Substitutions in a nanobody against a bacterial DUF2190 protein

The target was a DUF2190 domain-containing protein from bacteria.

Target sequence: MNIPGLTTAKRAVGAVAPRRICVHGASDGLAAQAADGTALLIGISTDIPANDGQSFDVYRSGLAPVEYGGNVTRGNPLTADSLGRAIAATIPPAATTYIIGFAEESGVLGDIGSALIAPAVLPVSA

Starting nanobody, numbered sequentially along the chain: EVQLVESGGGLVQPGGSLRLSCAASGFTFSYYAMGWFRQAPGQEREFVALILDGGGRTDYSDSARGRFTISRDNAKNTVYLQMNSLKPEDTGVYFCAASPAYYSRGESAYAYWGQGTQVTVSS

Co-folded model of the target and the binder:
Amino acid sequence: MNIPGLTTAKRAVGAVAPRRICVHGASDGLAAQAADGTALLIGISTDIPANDGQSFDVYRSGLAPVEYGGNVTRGNPLTADSLGRAIAATIPPAATTYIIGFAEESGVLGDIGSALIAPAVLPVSA
Amino acid sequence: EVQLVESGGGLVQPGGSLRLSCAASGFTFSYYAMGWFRQAPGQEREFVALILDGGGRTDYSDSARGRFTISRDNAKNTVYLQMNSLKPEDTGVYFCAASPAYYSRGESAYAYWGQGTQVTVSS
């Protein structure tokens, strides 16, 4: 059972699918579905989809369900793919990569896994 | 229907200037970050500039910084790229794009794209 620690309301810019990694939108109070890991990943959407302009909740801390976009092993740092799904980040990354946190469960493409939300940045190796 | 329509491209001599415009419709313009990308023949499309809401925050590629200026007018749903001191290596198709994300230089974060306008810098 996942128990998120902090949940905040945001207004969607574009559609946000359930259980997807999110980023800030262009103005305060806005959020969007992530499309890569090149900017801060702020949280994970709930199981309720949002249309453009609708309010929705974002899990900001704790353990949250997230859809996997590929093979994930428990403990992997997680970044976002083009659909906002969680994928394992490369260590060390080829370029500076933001992560949403770490996989709590292993899984494959399309699985609803679990992530410990711990936003961070992985710098390119020195 | 979302549309981004670029204009203002053309042929210009090295050292010259061009101002590109991009008229947007079909979405809430002020909610989106706007960007310009360019593509030379045989090359991958590359980031040129981006501007967040309201025009307060901008970012540029290394090749554009100091020569190009991005701006936007939310009342007119239009984003601009002023290109000064143009060089032959600036030649390419310039694309306007809109992203729901607050920031990204990566094209995958841009949801809407224009058809592009040709910029040619040659003698």
């Amino acid at each position: 059972m996942n128990i998120p620690g902090l949940t905040t309301a945001k207004r969607a810019v574009g559609a946000v699918a359930p259980r997807r990694i999110c980023v800030h939108g262009a103005s305060d109070g806005l959020a969007a579905q992530a499309a890569d890991g090149t900017a801060l990943l702020i949280g994970i959407s709930t199981d309720i989809p949002a249309n453009d302009g609708q309010s929705f909740d974002v899990y900001r801390s704790g353990l949250a369900p997230v859809e996997y976009g590929g093979n994930v092993t428990r403990g992997n740092p997680l970044t976002a793919d083009s659909l906002g799904r969680a994928i394992a980040a490369t260590i060390p990354p080829a370029a500076t990569t933001y992560i949403i946190g770490f996989a709590e469960e292993s899984g494959v493409l399309g699985d609803i896994g679990s992530a410990l939300i711990a936003p961070a940045v992985l710098p390119v190796s020195a | 229907e979302v549309q981004l329509v670029e204009s203002g491209g053309g042929l210009v001599q090295p050292g010259g200037s061009l101002r590109l415009s991009c008229a947007a419709s079909g979405f809430t313009f002020s909610y989106y970050a706007m960007g310009w990308f360019r593509q030379a023949p045989g090359q991958e499309r590359e980031f040129v500039a981006l501007i967040l809401d309201g025009g307060g925050r901008t970012d540029y590629s290394d090749s554009a910084r100091g020569r190009f200026t991005i701006s936007r007018d939310n009342a007119k749903n239009t984003v601009y790229l002023q290109m000064n001191s143009l060089k032959p290596e600036d030649t390419g198709v310039y694309f306007c794009a809109a992203s729901p994300a607050y920031y990204s230089r990566g094209e995958s974060a841009y949801a809407y794209w224009g058809q592009g306008t040709q910029v040619t810098v040659s003698s």

All structures and binding effects described here were predicted by computer, and none was measured in a laboratory.

The first design combined D53Y in CDR2 with Y103D in CDR3. D53 lay against target A26 and S27 and hydrogen-bonded to the serine, while Y103 only grazed target A39. The design was predicted to bind more weakly than its parent, the starting nanobody. It could not be placed reliably on the target, so its contacts were unknown. Losing the aspartate's hydrogen bond may have mattered, but either substitution could have been responsible.

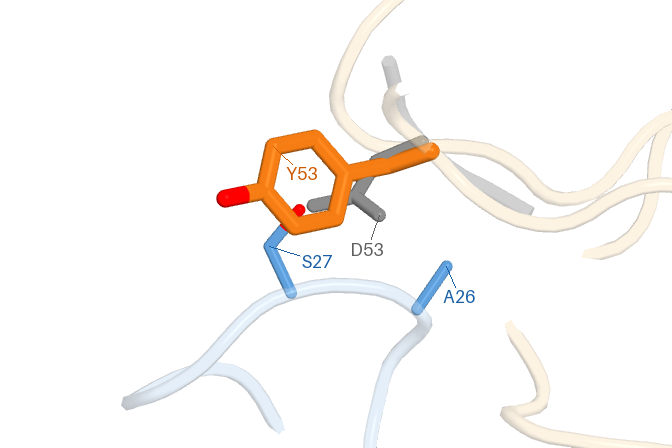
D53Y is shown with target A26 and S27, with the old side chain in gray, the new one in orange and target residues in blue. Each close-up shows one of several predicted models, with close polar atoms joined by dashes; a bond that most other predictions lack is treated as absent in the text.

The next design made Y31L in CDR1, with P100M and S104T in CDR3. Y31 rested on target R11 and L30, P100 sat against target V13 and A32, and S104 hydrogen-bonded to target T38. Weaker binding was predicted, and no dependable model of the complex emerged. Exchanging a rigid proline for a flexible methionine might have loosened CDR3, although that substitution was not tested alone.

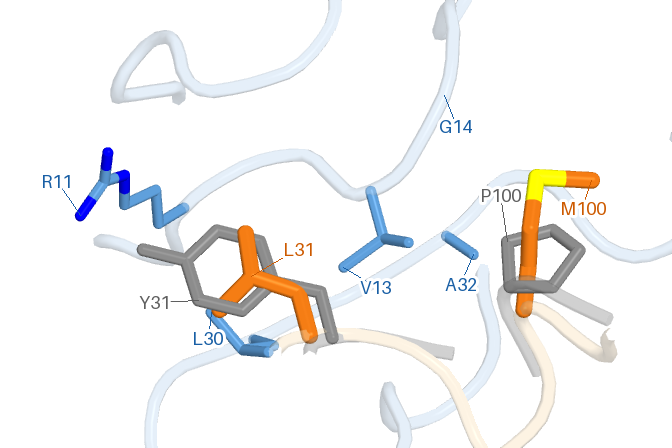
P100M and Y31L are shown with target R11, V13, L30 and A32.

A109K placed a long, positively charged side chain in CDR3, where alanine had brushed target A35 and D36. This design was predicted to bind more weakly, and its position on the target was uncertain. Lysine can pair with aspartate, but a nearby opposite charge helps only if the geometry allows, and there may have been too little room here.

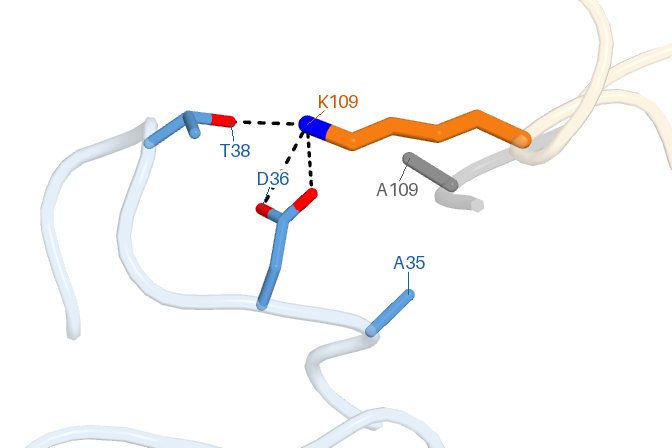
A109K is shown with target A35, D36 and T38.

Still on the starting nanobody, S104Y, G106S and A109G were made together in CDR3. S104 had its hydrogen bond to target T38, G106 lightly touched target D36, and A109 skimmed target A35 and D36. The result was predicted to bind far more tightly and became the parent, carrying all three substitutions forward.

Y104 now packed against target V23, A35, D36 and A39 and hydrogen-bonded to the backbone of A35 and D36. S106 formed a hydrogen bond to target D36, and G109 kept a faint contact with target A35. Elsewhere, binder Y31 lost its packing against target R11, as did binder D53 against target S27. Tyrosine plausibly suited this patch because its ring could cover small nonpolar side chains while the residue also bonded to exposed backbone. This design alone, however, could not divide the credit among the substitutions.

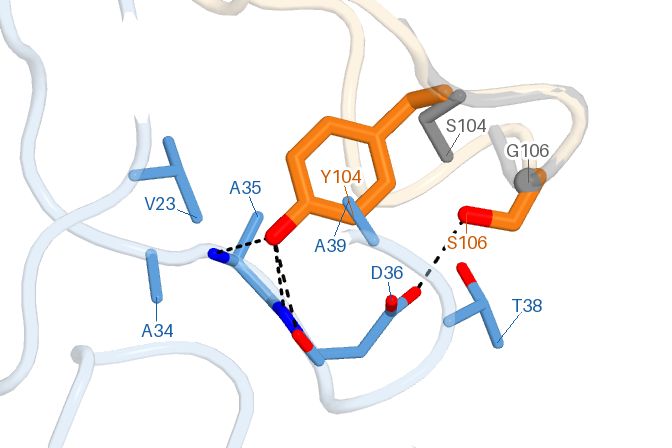
S104Y and G106S are shown with target V23, A35, D36, T38 and A39.

Y103L and Y104S then replaced neighboring CDR3 tyrosines. Y103 had only a marginal contact with target A39, whereas Y104 packed on target V23 and the loop from A35 to A39. Predicted binding was far weaker than the parent's. L103 just reached target T38 and A39, and S104 just reached target D36 and T38. The loss of the packing and backbone hydrogen bonds of Y104 was a likely contributor.

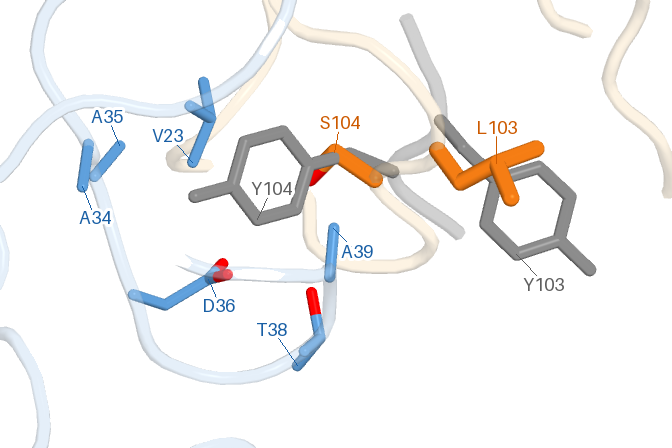
Y104S and Y103L are shown with target V23, A35, D36, T38 and A39.

Another CDR3 design combined P100Y, S108V and G109M. In the parent, P100 lay on target V13 and A32, S108 hydrogen-bonded to target D36, and G109 grazed target A35. The combination was predicted to bind far more weakly and gave no trustworthy pose. Every substitution added bulk, and valine lacks serine's hydroxyl, so crowding and a lost hydrogen bond were both possible causes.

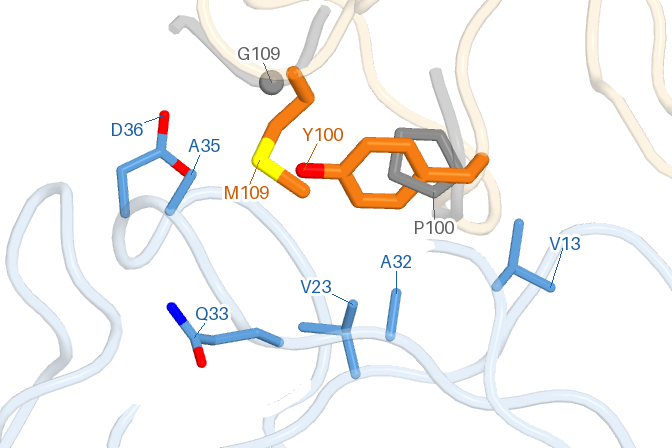
P100Y and G109M are shown with target V13, V23, A32, A35 and D36.

D53R reversed the charge of a CDR2 residue that, in this parent, made only light contact with target A26 and S27. Much weaker binding was predicted, with no reliable placement of the nanobody. The aspartate's sparse contacts did not explain so large an effect. Since tyrosine here had also been part of a losing design, the position may have favored a short or acidic side chain.

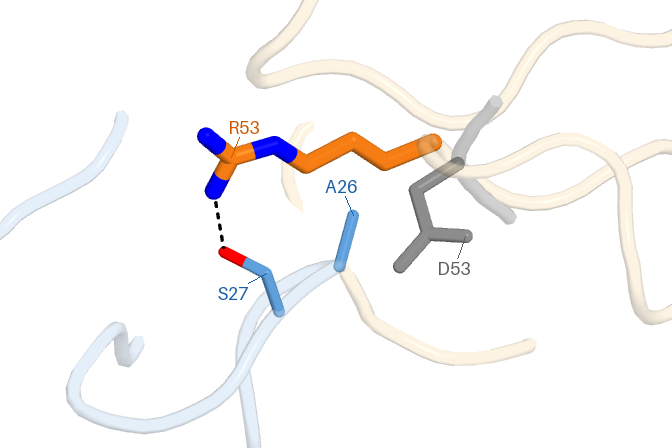
D53R is shown with target A26 and S27.

In CDR1, A33M lengthened a side chain that scarcely reached target A26. The design was predicted to bind more weakly. Methionine made the same faint contact, so its extra length added no packing against the target and may instead have crowded the nanobody's own loops.

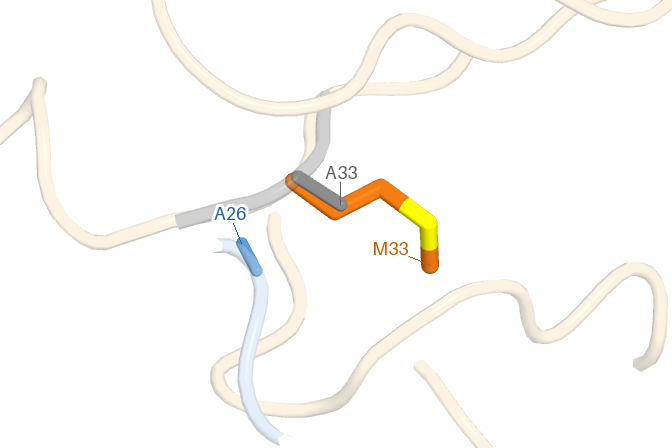
A33M is shown with target A26.

Y104S was next made alone, restoring the original serine where tyrosine contacted target V23, A35, D36 and A39. The prediction was for weaker binding. S104 only brushed target D36 and T38, although binder Y103 now settled against target A39. This reversal isolated Y104 as a contributor to the earlier gain, probably through its packing and backbone hydrogen bonds. The loss was smaller than when Y103L accompanied it, suggesting that Y103 partly compensated for the missing ring.

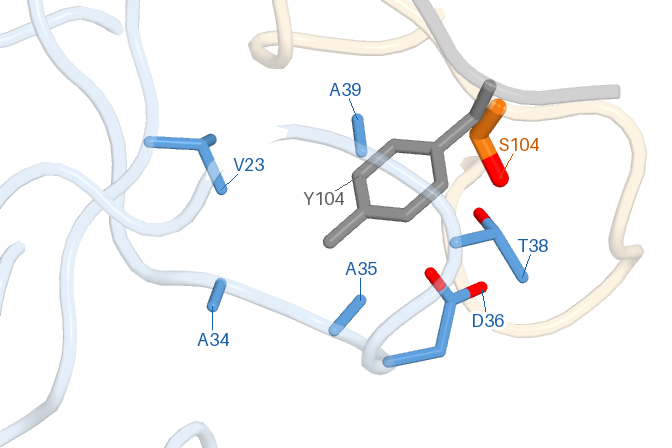
Y104S is shown with target V23, A35, D36, T38 and A39.

Y104I put a branched, nonpolar side chain in place of the same tyrosine, which covered target V23 and bonded to the backbone of target A35 and D36. This design was predicted to bind far more weakly, and its contacts could not be assigned with confidence. With neither serine nor isoleucine matching tyrosine, the site appeared to need more than a hydroxyl or hydrophobicity alone, perhaps the reach of a flat ring with a polar tip.

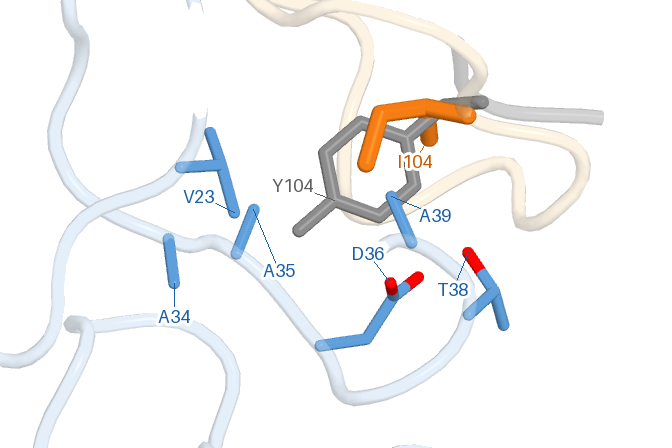
Y104I is shown with target V23, A35, D36, T38 and A39.

L52A in CDR2 was paired with G109A in CDR3. L52 had been at the edge of contact with target A26, and G109 with target A35. Together they were predicted to weaken binding. Both alanines kept those light contacts and binder Y102 gained packing against target A26, but binder S108 lost its hydrogen bond to target D36. Glycine may have allowed a backbone shape that positioned its neighbor for that bond, though the shortening of L52 could also have been the cause.

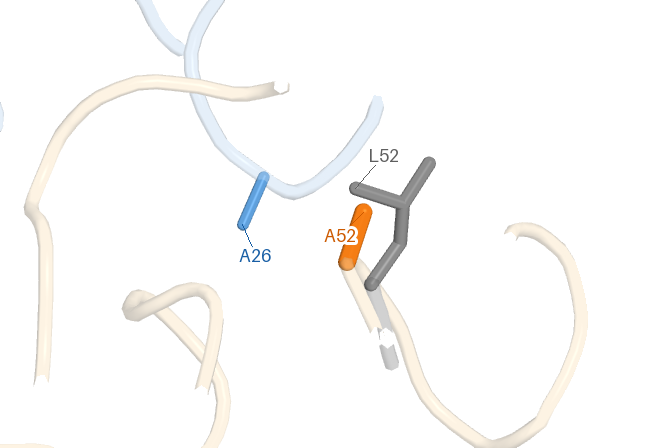
L52A is shown with target A26.

A33T introduced a small, branched, polar side chain at the CDR1 alanine that grazed target A26. The design was predicted to bind more tightly and became the parent. T33 still touched that residue only lightly, so the contacts did not explain the gain. Threonine might have supported the nanobody's loops in a space too small for methionine.

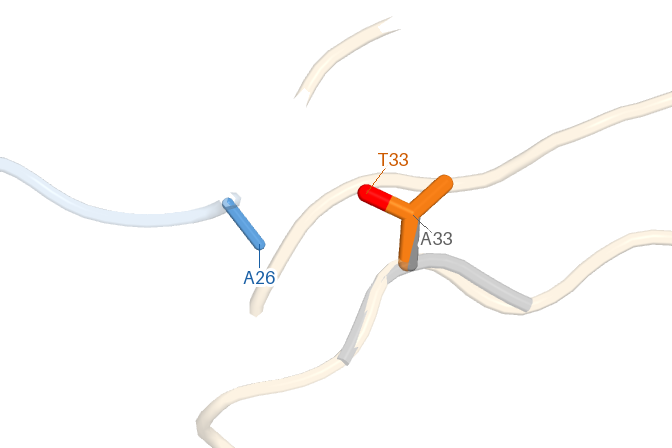
A33T is shown with target A26.

On this parent, Y32D in CDR1 was combined with Y104I in CDR3. Y32 leaned on target V13, and Y104 retained its contacts with target V23, A35, D36 and A39. Binding was predicted to be far weaker, and no convincing pose was found. Because Y104I had already caused a large loss alone, the design revealed little about Y32D.

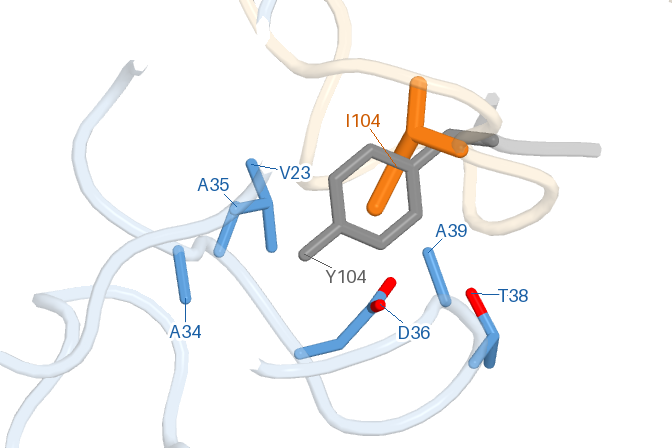
Y104I is shown with target V23, A34, A35, D36, T38 and A39.

Y32A, made alone, removed the CDR1 ring that lay against target V13. The nanobody was predicted to bind far more weakly and could not be positioned with confidence. A methyl group was probably too small to cover the valine, and the ring may also have helped to shape the binding loops.

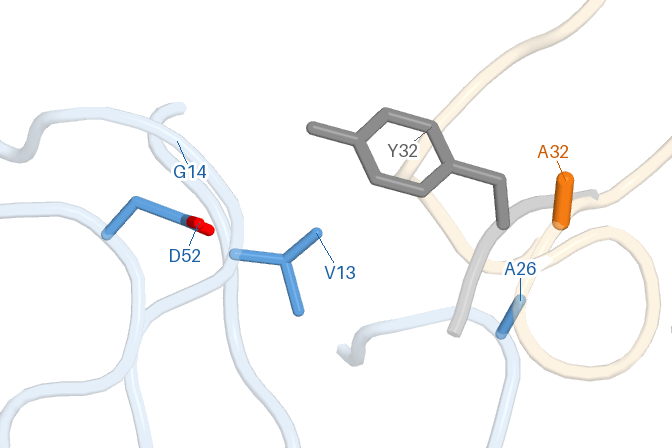
Y32A is shown with target V13, G14, A26 and D52.

Y102N and Y103L were made together in CDR3. Y102 packed against target H24 and shared a backbone-to-backbone hydrogen bond with it, while Y103 skimmed target A39. The pair was predicted to bind more tightly, and both substitutions were kept. N102 preserved the backbone bond and packed against target G25 as well as H24, while L103 remained in faint contact with target A39. A backbone bond does not require a particular side chain, and the smaller asparagine may have fitted this strand edge more closely. Neither substitution was tested alone, but Y103L was at least tolerated with N102 and Y104 beside it.

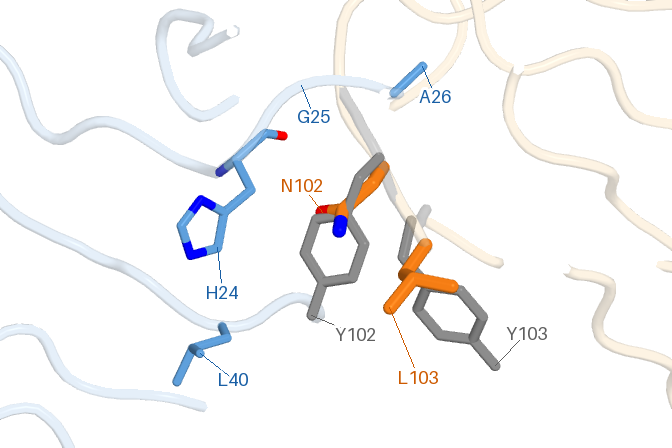
Y102N and Y103L are shown with target H24, G25, A26 and L40.

That design was the best overall, carrying A33T, Y102N, Y103L, S104Y, G106S and A109G. It was predicted to bind far more tightly than the starting nanobody, although its interface was modelled with only moderate confidence.

Final sequence: EVQLVESGGGLVQPGGSLRLSCAASGFTFSYYTMGWFRQAPGQEREFVALILDGGGRTDYSDSARGRFTISRDNAKNTVYLQMNSLKPEDTGVYFCAASPANLYRSESGYAYWGQGTQVTVSS

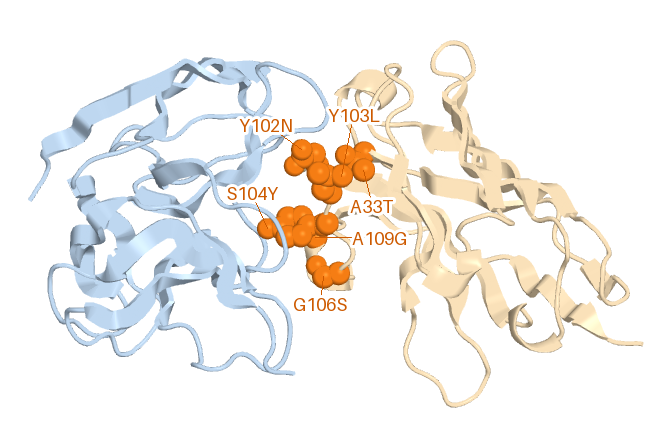
The final complex is shown with the target in pale blue, the binder in pale orange and the side chains that differ from the start as orange spheres.

Against this target, the predictions favored an interface carried mainly by CDR3. The clearest preference was for tyrosine at binder position 104, which in the final model packed against target V23, A35, D36, T38 and A39 and hydrogen-bonded to the backbone of A35 and D36. Small hydroxyl side chains appeared to suit the same target loop, with binder S106 and S108 both bonding to target D36, and S106 also to target T38. Binder N102 paired its backbone with target H24, while the compact binder residues P100 and A101 covered target V13, A32 and V23.

Outside CDR3, the predictions favored keeping the ring of binder Y32 on target V13, beside binder Y31 on target V13 and L30. They also favored threonine at binder position 33 and aspartate at 53, which hydrogen-bonded to target S27 in the final model. Single substitutions argued against serine or isoleucine at 104, alanine at 32, and long side chains at lightly contacting positions, namely methionine at 33, arginine at 53 and lysine at 109. Replacements of binder Y31, L52, P100 and S108 were disfavored only in combinations, so the case for preserving each was less certain.